The target is cytosolic 5'-nucleotidase 1A-like from Ovalentaria, possibly a single domain of it.

Target sequence: LRVAFDGDAVLFSNESERVFKRGLQAFLEHEEEKVKDPMNQGLFKTFLEVLERLKKKLKDPNDPYKKCPIRTYLVTSRDGGCGGYRAFNTLRMWGLRVDEAVFLGGSKKGPTLEKIRPHIFFDDQQSHVEAALKVGTVACHVPISSE

Starting nanobody, numbered sequentially along the chain: QVQLVESGGGLVQAGDSLRLSCAASGRTIDDYLMAWFRQAPGKEREFVAAIYPYYNFTYYADSVRGRFTISKDNAKNTVNLRMNSLKSEDTAIYYCAATREDIIPSRMSPRKFDYWGQGTQVTVSS

Modelled complex:
Amino acid sequence: LRVAFDGDAVLFSNESERVFKRGLQAFLEHEEEKVKDPMNQGLFKTFLEVLERLKKKLKDPNDPYKKCPIRTYLVTSRDGGCGGYRAFNTLRMWGLRVDEAVFLGGSKKGPTLEKIRPHIFFDDQQSHVEAALKVGTVACHVPISSE
Amino acid sequence: QVQLVESGGGLVQAGDSLRLSCAASGRTIDDYLMAWFRQAPGKEREFVAAIYPYYNFTYYADSVRGRFTISKDNAKNTVNLRMNSLKSEDTAIYYCAATREDIIPSRMSPRKFDYWGQGTQVTVSS
């Protein structure tokens, strides 16, 4: 079972997306200033917590090399700068992890989702959901409180 | 103790590609922040690219972003730098470096790295 998540407004709150509305430079300055501060949680943080607990229960104590049947992915538009660092540091400070993370830096999600082939993908942006559907990925649109 | 040895440098023409390799020994690099730095004659070492031990998260200097790719092979205990679209200003000695420090991408500095290779020369002619 492969489960993929967007970061902002899915695993994390939408605070940085609100700053991005003032422009890319405002976002970059905000993320550098806040780089050591974890983001506030999004609706799907608790779901990832449950998945991580389930992954621990599915480990075979008699075969420690057996791969877990559940894999989790972060697929984010954040790049390799302080914004991307903040994303994985937020997970680390929460005591959570994903199995893989992809930092796209503005590149489209479709090609990455085609390589991962997740069974389900969660994203708050309709255009990302539509891109996932074009490559045969089941995707769920996560609504944010509007305004 | 980690020992680092770079290879793959040489003389190339502008627009060419090169692949540098950094072989690590003594310890595995699984938990290390690995980076490439470079030093042109008469200049200070400058940051080129880094790869974190978590999620293979990568960070690049603005001057190389989009042209260079850092990658890590834990099975071979190596870090690689693929350099495409080389320019004359890329001419330098390239150094591989390692640390266990958790360095914020915007604060990459040579003094924060504990282990260094001896360097490999890259020369790009016009």

Every structure and binding effect described here is a computer prediction, not a measurement.

## Candidate 1: Thr58Arg

The starting nanobody is the first template, the best design so far, against which a candidate is judged. Its Thr58, in CDR2, only grazes the target's Gly80 and is changed to arginine.

The calculation strongly disfavors this candidate, which cannot be placed reliably on the target. So slight an original contact does not explain the result. Thr58 stays.

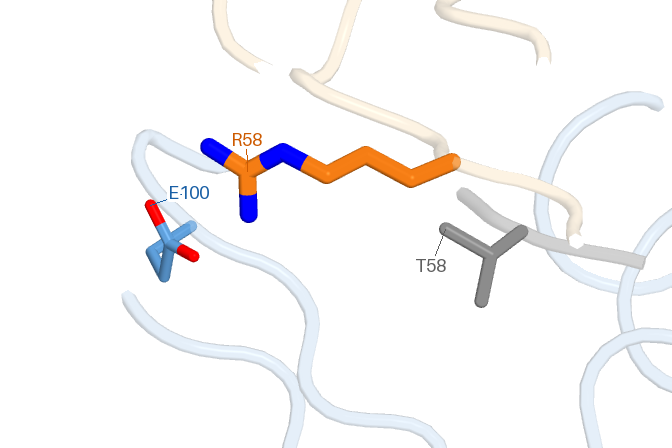
Thr58Arg near the target's Glu100, with the old side chain in gray, the new one in orange and the target in blue. These views use one predicted model apiece and draw its polar contacts as dashes; a bond that most other predictions lack is treated as absent in the text.

## Candidate 2: Tyr52Pro

The nanobody's Tyr52, also in CDR2, rests against Tyr85 and Phe88 on a target helix. Proline takes its place.

Binding is predicted to weaken sharply, and no dependable binding mode emerges. The likely cause is the loss of a broad ring that complements the target's aromatic pair, though proline may also strain the backbone. The template is unchanged.

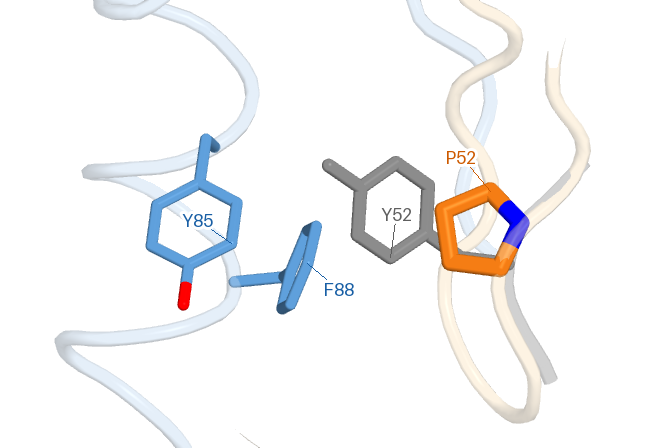
Tyr52Pro laid onto the template's pose, with the target's Tyr85 and Phe88.

## Candidate 3: Ser106Asn

In CDR3, Ser106 forms a hydrogen bond with the target's Glu32. The change is to asparagine, a somewhat larger polar residue.

The two designs are about equal by the score. Asn106 also bonds to Glu32, so its amide seems to do the same job as the hydroxyl. With nothing gained, the template keeps serine.

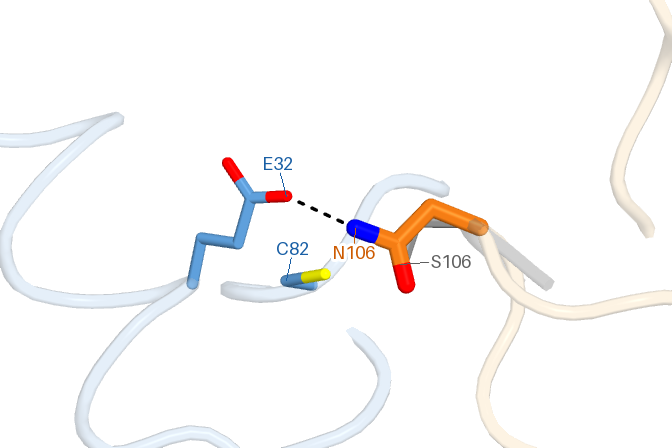
Ser106Asn with the target's Glu32 and Cys82.

## Candidate 4: Tyr52Asn

Asparagine now replaces the nanobody's Tyr52, the residue lying against the target's Tyr85 and Phe88.

This candidate is far inferior by the score, and its position on the target is uncertain. Asparagine does not restrict the backbone as proline does, which points to the missing ring as the shared problem. A short polar amide probably covers aromatic surfaces poorly. Tyr52 remains.

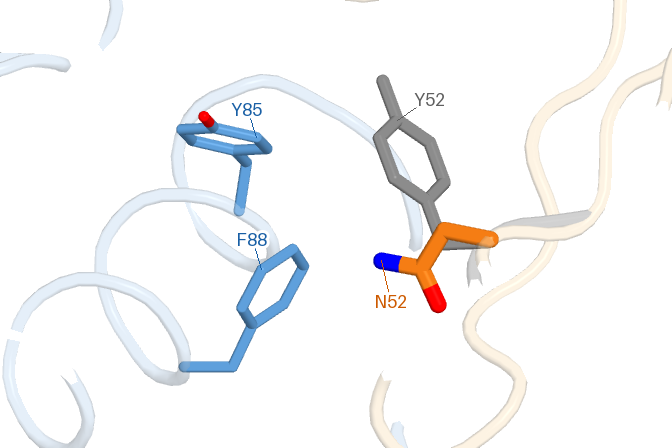
Tyr52Asn superimposed on the template's pose, beside the target's Tyr85 and Phe88.

## Candidate 5: Ile104Pro

Ile104 in CDR3 leans on Val35 and Lys36, in a loop of the target. It is changed to proline.

The modelled interface improves, and this candidate becomes the template. Pro104 keeps both neighbors and also meets the target's Tyr85. Elsewhere, the nanobody loses the hydrogen bonds from Tyr54 to Arg92 and from Ser106 to Glu32, along with Tyr59's contact with Gly80. A closer fit of CDR3 against Tyr85 may outweigh those losses.

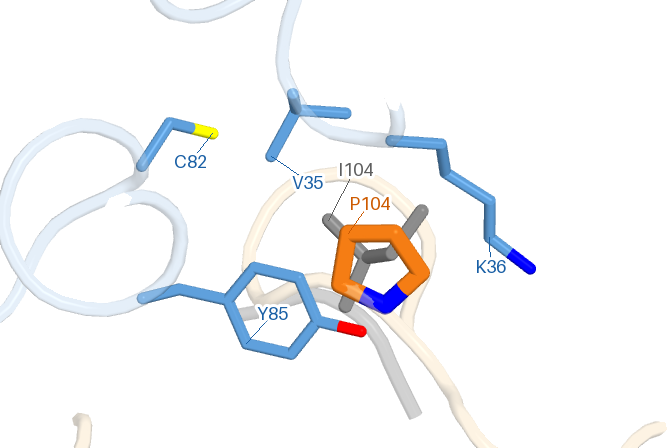
Ile104Pro among the target's Val35, Lys36, Cys82 and Tyr85.

## Candidate 6: Tyr52Arg

In the Pro104 template, arginine is substituted for Tyr52, the partner of the target's Tyr85 and Phe88.

The change is predicted to impair binding severely, leaving no trustworthy model of the complex. Arginine can stack on aromatic rings, but a flexible, charged chain is apparently a poor substitute for tyrosine on this nonpolar patch. It is not adopted.

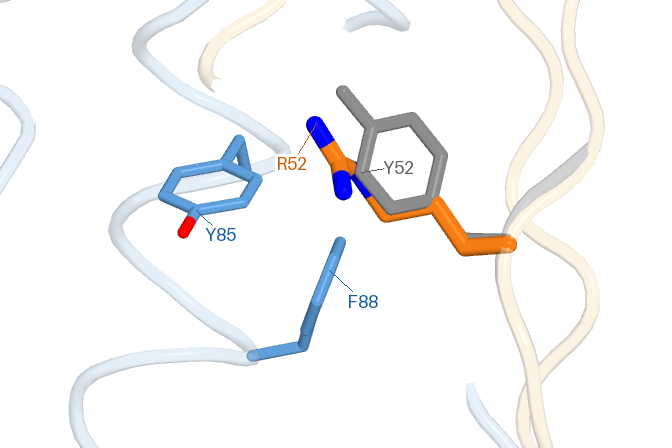
Tyr52Arg laid onto the template's pose, with the target's Tyr85 and Phe88.

## Candidate 7: Pro104Ser

The template's Pro104 touches Val35, Lys36 and Tyr85 of the target. This candidate puts serine there.

It is heavily disfavored by the calculation, which finds no convincing placement for the nanobody. Serine may be too small to fill the space among these residues as isoleucine or proline does. Pro104 is retained.

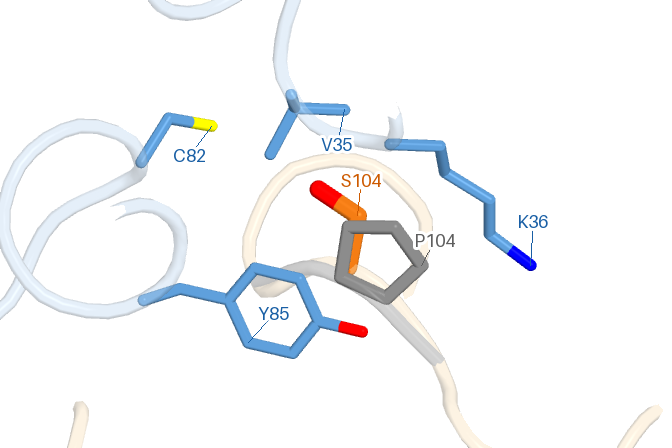
Pro104Ser overlaid on the template's pose, near the target's Val35, Lys36, Cys82 and Tyr85.

## Candidate 8: Tyr55Phe

Tyr55 in CDR2 contacts the target's Phe88, Val98, Glu100 and Ala101, and forms a hydrogen bond to the backbone of Val98. Phenylalanine keeps the ring and removes the hydroxyl.

Predicted binding weakens greatly, and the model no longer settles on a credible complex. Since only the hydroxyl differs, its bond to Val98 is probably an important anchor. The template keeps Tyr55.

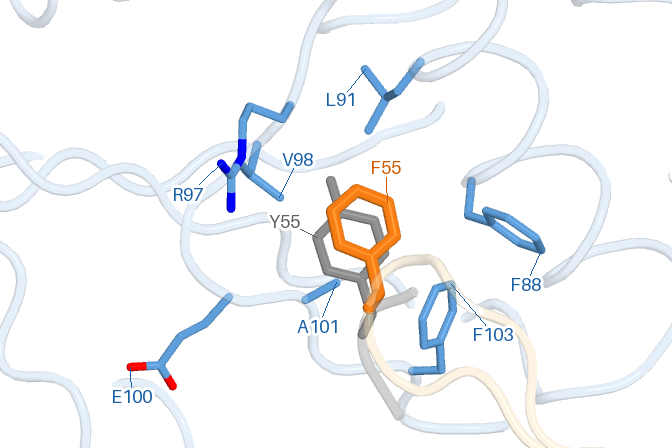
Tyr55Phe with the target's Phe88, Leu91, Arg97, Val98, Glu100, Ala101 and Phe103.

## Candidate 9: Thr58Lys

The nanobody's Thr58, in marginal contact with the target's Gly80, is changed to lysine.

The calculation shows no real preference, so threonine stays. Lys58 likewise just brushes Gly80. Positive charge alone is therefore unlikely to explain the arginine result, although that change was made in an earlier template.

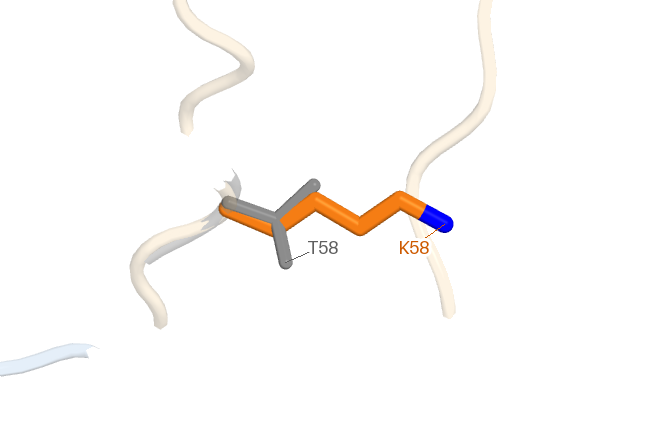
Thr58Lys, with no target residue close enough to be drawn.

## Candidate 10: Tyr54Asp

Tyr54 in CDR2 lies against the target's Phe88 and Arg92, but has had no hydrogen bond to Arg92 since Pro104 was introduced. Aspartate replaces it.

The change is predicted to strengthen binding and joins Pro104 in the template. Asp54 still touches Phe88 and forms a salt bridge with Arg92. Pairing with that positive charge appears to be worth more here than a large ring.

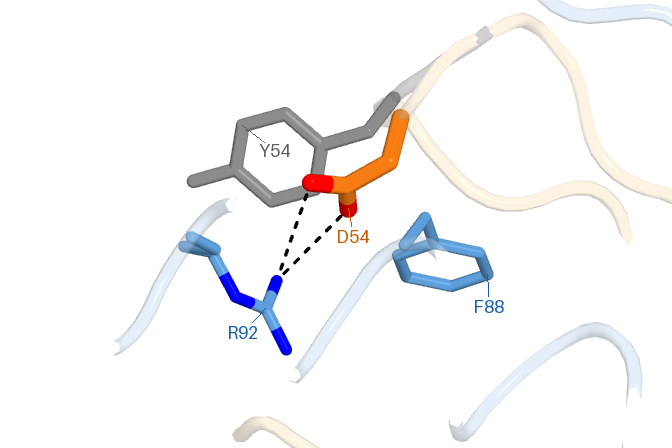
Tyr54Asp beside the target's Phe88 and Arg92.

## Candidate 11: Phe57Tyr

Phe57 in CDR2 is nestled among the target's Gly80, Gly84, Tyr85, Phe88 and Phe103. Tyrosine adds a hydroxyl to its ring.

Predicted binding is essentially unchanged, and Phe57 stays. Tyr57 preserves the ring's contacts, reaches Asp79 and makes hydrogen bonds to the backbone of Asp79, Gly80 and Gly81. These bonds may only repay the cost of removing water from the polar groups involved.

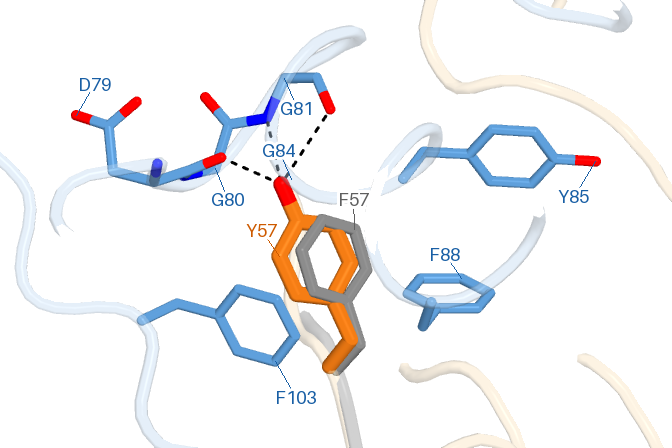
Phe57Tyr with the target's Asp79, Gly80, Gly81, Gly84, Tyr85, Phe88 and Phe103.

## Candidate 12: Pro105Met

Pro105 in CDR3 sits against Cys82 and Tyr85 on the target helix. It is exchanged for the longer, more flexible methionine.

The modelled interface deteriorates, so the change is dropped. Met105 keeps both contacts and extends to Gly81, so lost contacts are not the explanation. Proline may help by holding the loop in a suitable shape.

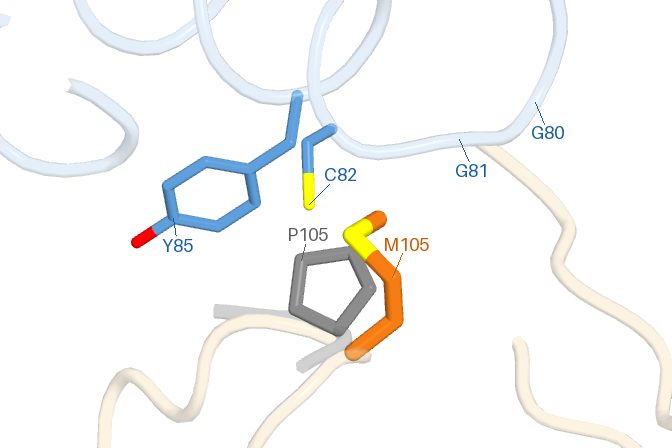
Pro105Met near the target's Gly80, Gly81, Cys82 and Tyr85.

## Candidate 13: Tyr52Ile

Isoleucine, nonpolar and branched, replaces the nanobody's Tyr52 against the target's Tyr85 and Phe88.

The candidate is inferior by the score, though the setback is milder than with proline, asparagine or arginine in earlier templates. Ile52 still touches both rings, while the nanobody's Tyr59 loses contact with Gly81. Nonpolar bulk seems to meet part of the need, with a flat aromatic ring fitting better. Tyr52 is kept.

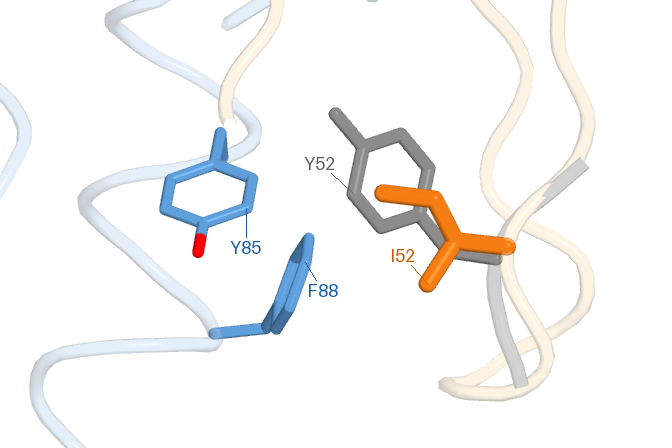
Tyr52Ile against the target's Tyr85 and Phe88.

## Candidate 14: Tyr55Phe

This change is repeated in the template that now carries Asp54. Tyr55 still contacts the target's Phe88, Val98, Glu100 and Ala101, and bonds to the Val98 backbone.

Phenylalanine is predicted to impair binding, though less severely than before, and is not carried forward. Phe55 keeps all the same neighbors but loses the hydrogen bond, which supports a role for the hydroxyl. The Asp54 salt bridge may help the complex hold together this time.

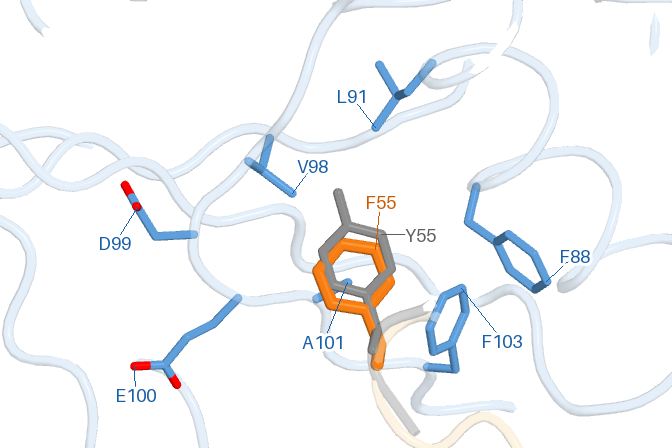
Tyr55Phe with the target's Phe88, Leu91, Val98, Asp99, Glu100, Ala101 and Phe103.

## Candidate 15: Tyr55Ser

Serine offers a hydroxyl without a ring in place of the nanobody's Tyr55, which spans the target's Phe88, Val98, Glu100 and Ala101.

The calculation disfavors it by a wide margin and yields no reliable binding mode. Serine is probably too short either to cover this surface or to reach the Val98 backbone. The position appears to need both ring and hydroxyl, and Tyr55 remains.

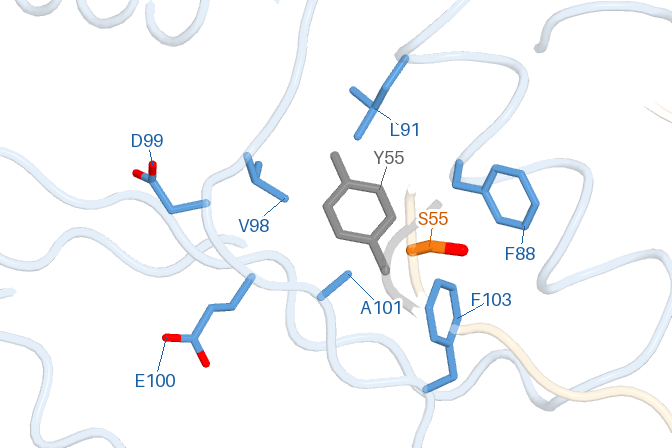
Tyr55Ser laid onto the template's pose, with the target's Phe88, Leu91, Val98, Asp99, Glu100, Ala101 and Phe103.

## Candidate 16: Tyr59Asn

Tyr59 in CDR2 touches Gly81 in a glycine-rich loop of the target. It is changed to asparagine.

This candidate is superior by the score, and Asn59 enters the template. It gives up the Gly81 contact and forms a hydrogen bond to the backbone of Gly80. Glycines leave their backbone accessible but offer little nonpolar surface, which may explain why a small amide suits this spot better than a ring.

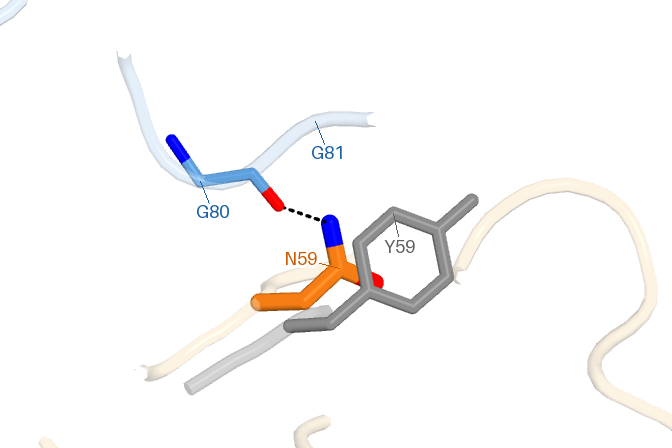
Tyr59Asn beside the target's Gly80 and Gly81.

## Candidate 17: Pro104Asp

Aspartate replaces the nanobody's Pro104, which contacts the target's Val35, Lys36 and Tyr85.

The modelled interface is about as good as before, and proline stays. Asp104 touches the same residues, with no salt bridge to Lys36. In this template, at least, neither rigidity nor a nonpolar side chain seems essential. Filling the space and reaching Tyr85 may matter more.

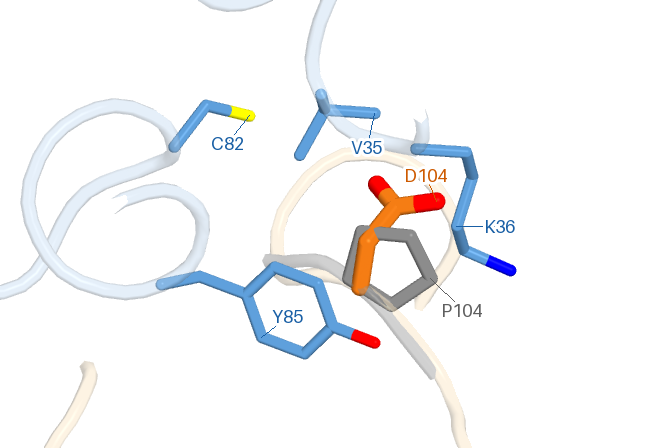
Pro104Asp among the target's Val35, Lys36, Cys82 and Tyr85.

## The resulting design

The best design overall is candidate 16, carrying Tyr54Asp, Tyr59Asn and Ile104Pro. It is far superior to the starting nanobody by the score, and its interface is modelled with confidence.

Final sequence: QVQLVESGGGLVQAGDSLRLSCAASGRTIDDYLMAWFRQAPGKEREFVAAIYPDYNFTNYADSVRGRFTISKDNAKNTVNLRMNSLKSEDTAIYYCAATREDIPPSRMSPRKFDYWGQGTQVTVSS

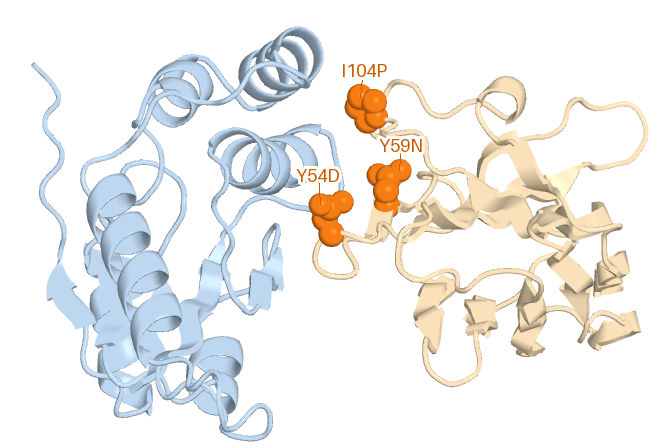
The whole final complex, with the target in pale blue, the nanobody in pale orange and the changed side chains as orange spheres.

## What this target wants from a binder

The predictions favor aromatic CDR2 residues around the target's Tyr85 and Phe88. Tyrosine is preferred at nanobody position 52, and phenylalanine or tyrosine serves at 57. Position 55 calls for tyrosine, with its ring against Phe88 and its hydroxyl bonded to the Val98 backbone.

Around this core, the calculation favors short polar residues with specific partners: Asp54 for the target's Arg92, and Asn59 for the Gly80 backbone. The nanobody's Asp102 forms salt bridges with Lys36 and Arg92 and a hydrogen bond with Tyr85 in the final model, though it was never varied. Elsewhere in CDR3, proline or aspartate suits position 104, proline is preferred at 105, and serine or asparagine is tolerated at 106.

The predictions argue against removing the ring at 52, removing either ring or hydroxyl at 55, and introducing serine at 104, methionine at 105 or arginine at 58. Extra contacts alone, as Tyr57 and Met105 show, do not ensure stronger predicted binding.